User: The target is RNA 2',3'-cyclic phosphodiesterase from Gammaproteobacteria.

Target sequence: MELARFFLAIAPDELLRGQLASLCATLKPRFATEPWRWVASENYHLTLAFIGTVRRSDIARTAPRLALVMAGLEHFGYRLTRLGCFPDTRRPRAIAALPERQAALESWQVPLVAALEAGGIAVERRAFRAHLTLARWRGRQAPARPLEETIALQGVANAIVMYESRDGRYLPQFTLAAGRGANHAR

Starting minibinder: MSIDLSLAKPEDVVREWIEVIKEAKKSRGGEVVDKLMRILIRAIKKYGIEDILKEYLEELRKILSSS

All structures and binding effects here come from computation rather than experiment. What does Met1Leu do to the binder?

Reply: Met1Leu makes it far more likely to bind, by the model. This loop residue keeps its backbone hydrogen bond to target Thr175 but stops resting on target Phe174. The benefit may arise elsewhere: binder Leu5 now reaches target Ala177 and Ala178, and binder Lys35 meets target Val110. This mutant becomes the template.

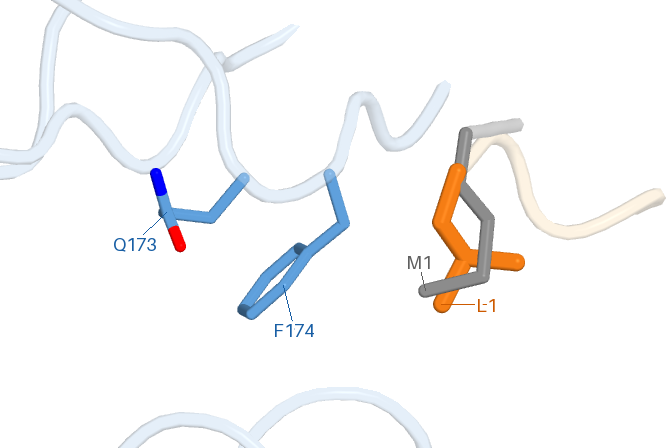
Met1Leu is shown with the old side chain gray, the new one orange, and target Gln173 and Phe174 blue. The close-ups each come from a single predicted structure, whose polar contacts are dashed; the text goes by what most predictions agree on, which may be fewer bonds.

User: What about Val13Ile/Val20Ile?

Reply: The pair is inferior by the score. Both first-helix positions keep their partners, and Ile20 adds target Val69, but binder Trp17 loses target Gly72. The extra bulk may nudge the neighboring tryptophan.

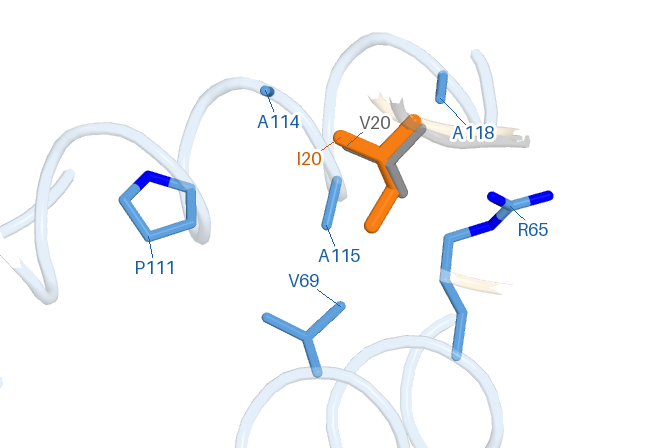
Val20Ile appears with target Arg65, Val69, Ala114 and Ala115.

User: And Lys46Ser?

Reply: By the model, this mutant is far less likely to bind. Lys46, in the second helix, brushes several target residues, including Glu74 and Arg180, whereas serine grazes only target Ala71. The binder shifts and Leu5 loses its recently gained contacts, so the long, positive side chain may help position this template.

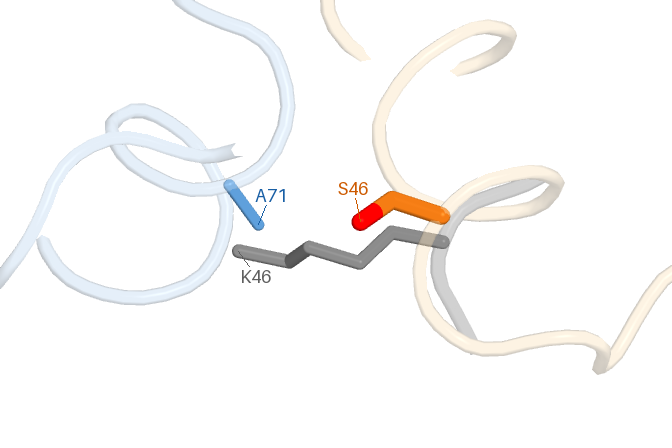
Lys46Ser is drawn beside target Ala71, with the old binder overlaid on the new pose.

User: How does Val13Leu/Val32Tyr/Leu36Lys/Lys46His fare?

Reply: It is far inferior by the score, and no reliable complex is predicted. In the template, Val13 touches target Ala71 and Leu36 touches target Pro111, while the other two make only light contact. A charge against that nonpolar proline could be costly, but the four changes cannot be separated.

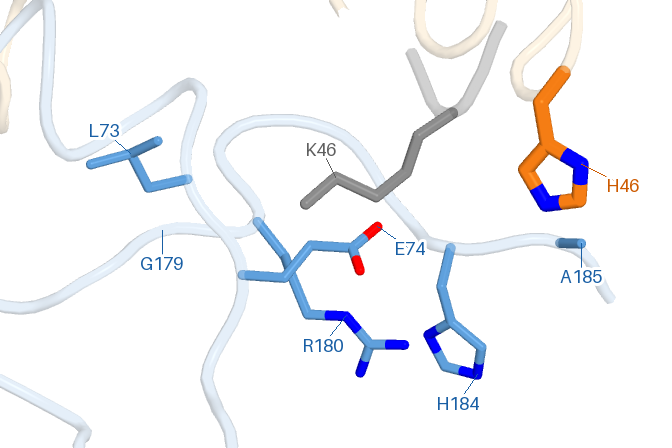
Lys46His is overlaid on the template's pose near target Glu74, Arg180 and His184.

User: What happens with Leu1Met/Glu16Ala?

Reply: The result is comparable by the score, so the template stays. Met1 keeps the backbone bond. In the first helix, Ala16 retains target Leu68 but loses target Arg65, which forms a salt bridge with binder Glu19. Since restoring methionine undoes a large gain, alanine appears to compensate.

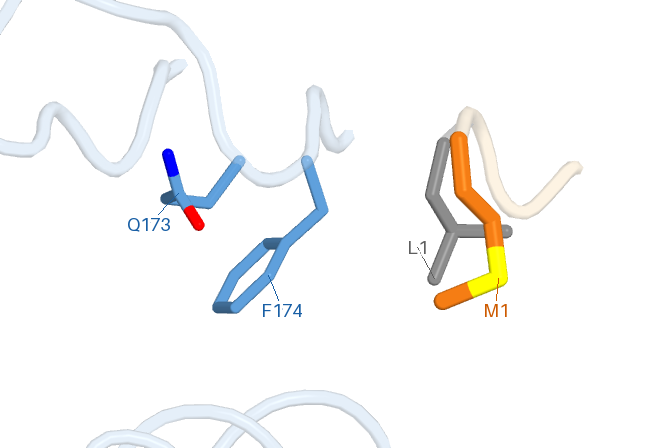
Leu1Met appears beside target Gln173 and Phe174.

User: And Asp12Ser/Val13Phe/Lys35Arg/Leu36Gln?

Reply: Binding is far less likely, by the model. The original residues lie against target Leu68, Ala71, Val110 and Pro111, respectively, and the mutant cannot be placed with confidence. Phenylalanine may crowd its site, or glutamine may be too polar for the proline.

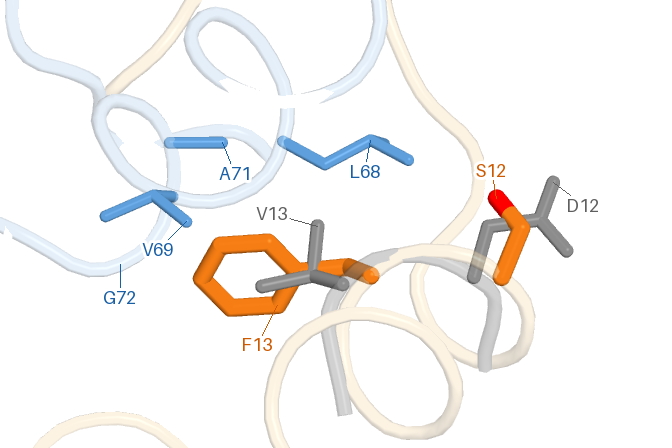
Val13Phe and Asp12Ser are overlaid on the template's pose near target Leu68 and Ala71.

User: What does Leu1Met/Ile3Leu/Leu5Lys/Ile39Glu do?

Reply: By the score it is far inferior, with no dependable binding position. The template's Ile3 and Leu5 cover an alanine-rich target surface, and its Ile39 meets target Pro111. Putting charges at positions 5 and 39 probably suits neither nonpolar patch, though no change is isolated.

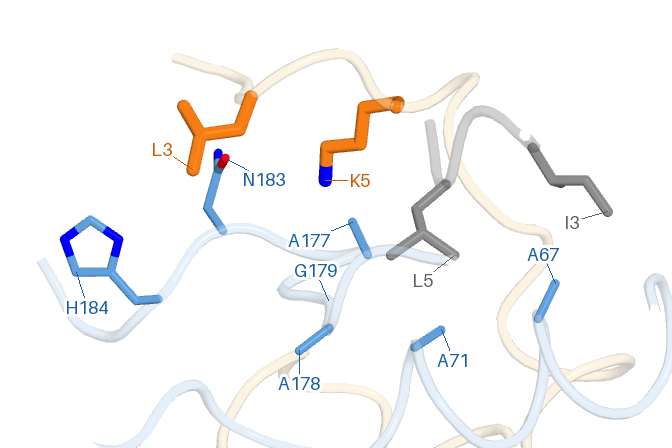
Leu5Lys and Ile3Leu are overlaid on the template's pose near target Ala67, Ala71 and Ala177.

User: How about Leu1Met/Val13Ile?

Reply: This mutant is less likely to bind, by the model. Both positions keep their contacts, but binder Leu5 loses target Ala178 and binder Asp12 loses target Leu68. Giving up Leu1 could by itself explain the decline.

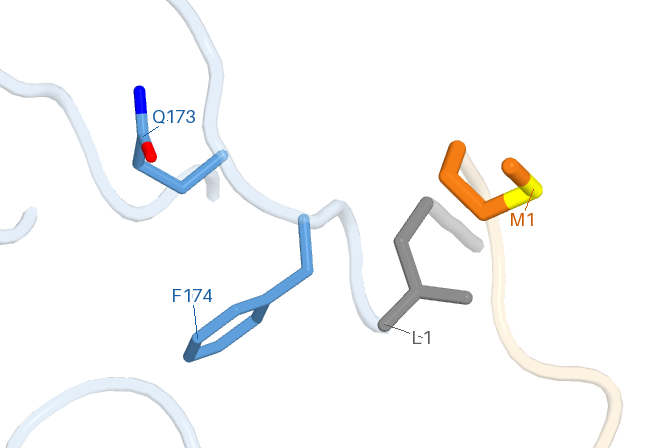
Leu1Met is drawn with target Gln173 and Phe174.

User: And Ala8Glu/Glu16Asp?

Reply: That combination is far inferior by the score. The binder shifts, with loop residue 8 still only skimming the target. Asp16 forms a salt bridge with target Arg65 but loses target Leu68. Aspartate is one carbon shorter than glutamate, and the charge pair may not repay the lost nonpolar contact.

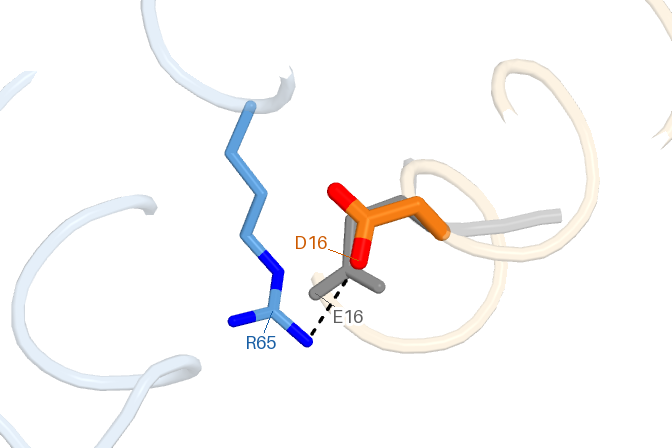
Glu16Asp appears beside target Arg65, with the old binder overlaid on the new pose.

User: What comes of Trp17Met/Ser27Arg?

Reply: Binding becomes more likely, by the model. Trp17 donated a hydrogen bond to the backbone of target Val69 and lay against target Gly72, Leu73 and Pro111; methionine merely grazes target Leu68. Farther along the first helix, Ser27 had no steady partner, while arginine leans on target Glu117 and hydrogen-bonds to its backbone. The binder also repositions, and neither change can be credited alone. Both join the template.

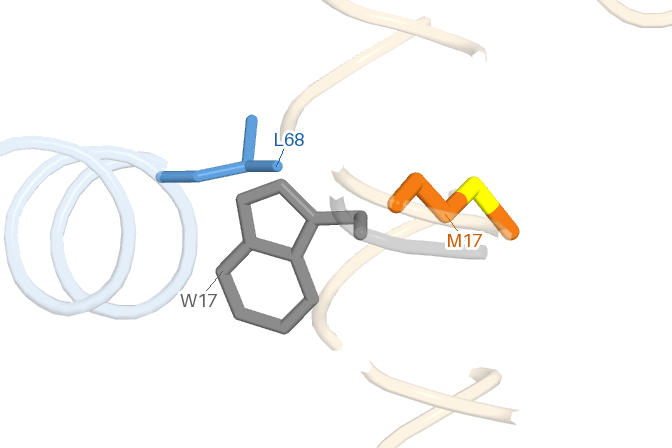
Trp17Met appears beside target Leu68, with the old binder overlaid on the new pose.

User: What does Lys46Ser do on this template?

Reply: It is far inferior by the score. Serine gives up light contacts that include target Glu74, and binder Glu16 loses its packing against target Arg65 and Leu68. The effect seems to spread well beyond the changed residue.

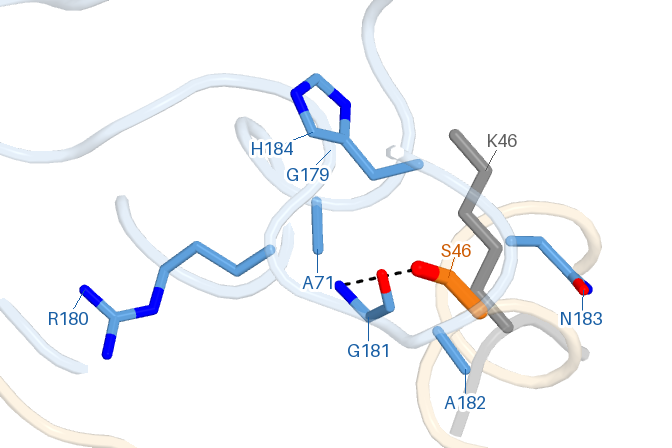
Lys46Ser is drawn with target Ala71, Gly179, Arg180 and His184.

User: And Lys45Glu?

Reply: The model rates it far less likely to bind and finds no trustworthy arrangement. Lys45, in the second helix, has no steady target partner, so contacts do not explain this. Reversing the charge might disturb the binder's own fold or longer-range attraction.

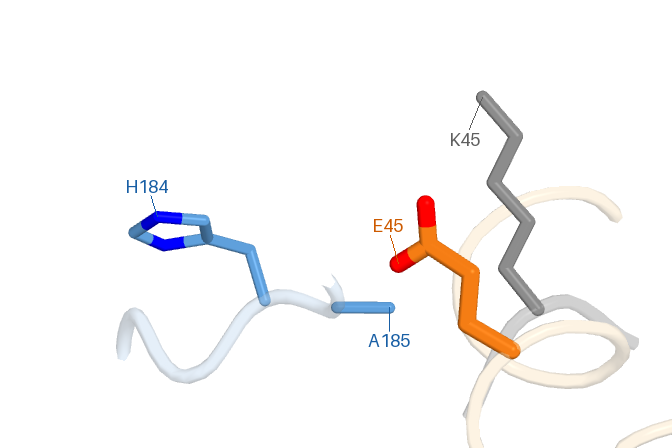
Lys45Glu appears with target His184 and Ala185.

User: How does Val13Ile/Val20Ile/Lys35Met/Lys46Ser fare?

Reply: It is superior by the score and becomes the template. Ile13 still skims target Leu68, Ile20 stays against target Arg65, and Ser46 brushes only target Ala71. Lys35 had no steady contact, whereas Met35 settles onto target Val110 and Pro111. That nonpolar match is a plausible source of the gain, though it is not tested alone. The other three changes all appeared in losing mutants, so their effects may depend on context.

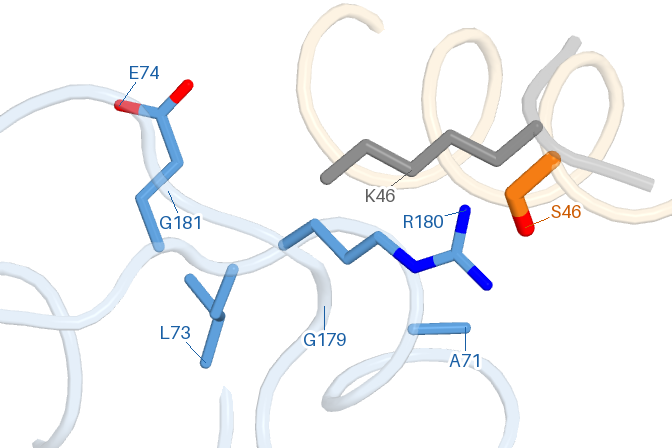
Lys46Ser is shown with target Ala71, Leu73 and Glu74.

User: What about Glu16Pro?

Reply: This change leaves the design far less likely to bind, by the model. Proline keeps target Leu68 but loses both packing and the salt bridge with target Arg65. Because alanine was tolerated here earlier, helix distortion by proline is a likelier cause than the missing charge alone.

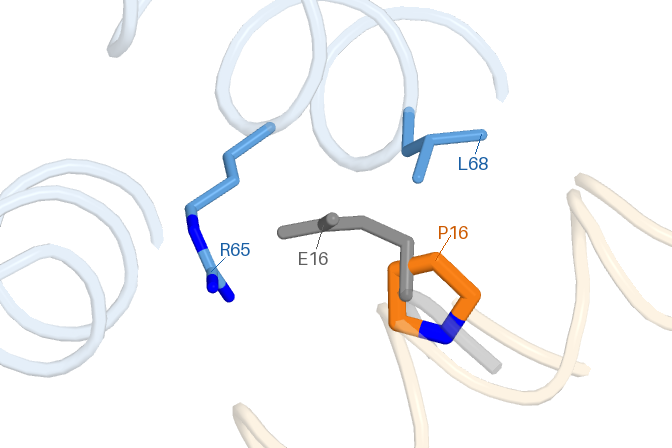
Glu16Pro appears beside target Arg65 and Leu68.

User: And Glu16Ser/Arg28Gln/Leu40Pro/Ala43Phe?

Reply: The mutant is far inferior by the score, and its placement is uncertain. It removes the charges that paired with target Arg65 and Glu117. Proline may also kink the second helix where Leu40 covered target Leu68 and Val69, while phenylalanine may not fit where Ala43 met target Leu68 and Ala71.

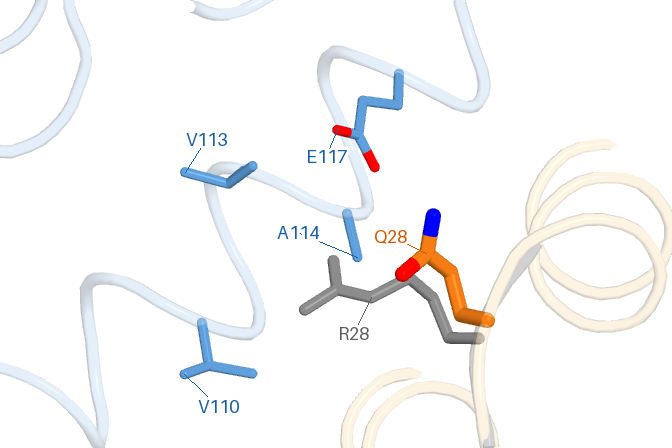
Arg28Gln is overlaid on the template's pose near target Val113, Ala114 and Glu117.

User: Which design is best overall?

Reply: The one carrying Met1Leu/Val13Ile/Trp17Met/Val20Ile/Ser27Arg/Lys35Met/Lys46Ser, which by the model is far more likely to bind than the starting design.

Its sequence: LSIDLSLAKPEDIVREMIEIIKEAKKRRGGEVVDMLMRILIRAIKSYGIEDILKEYLEELRKILSSS

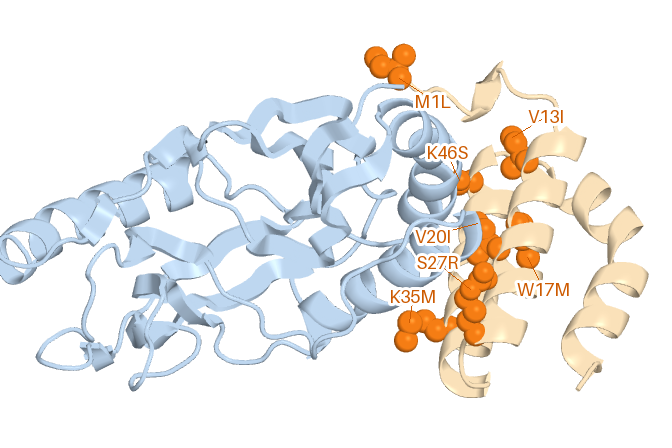
The whole complex shows the target pale blue and the binder pale orange, with side chains that differ from the start as orange spheres.

User: What does this target want from a binder?

Reply: The predictions favor a mostly nonpolar face. Binder Ile3 and Leu5 cover the target around Ala63, Ala67 and Leu176, and leucine is preferred to methionine at position 1. Binder Val32, Met35, Leu36 and Ile39 cover the target's Val110 and Pro111 patch, while binder Leu40 and the small Ala43 meet target Leu68. Charged residues complete the interface: binder Glu16 faces target Arg65, although alanine served in an earlier mutant, and binder Arg27 and Arg28 face target Glu117.

The predictions disfavor mutants that put charges on the nonpolar patches, proline in a helix or glutamate at binder position 45. They also favor keeping binder Lys46 over changing it alone to serine, which appears in an improved design only alongside other changes.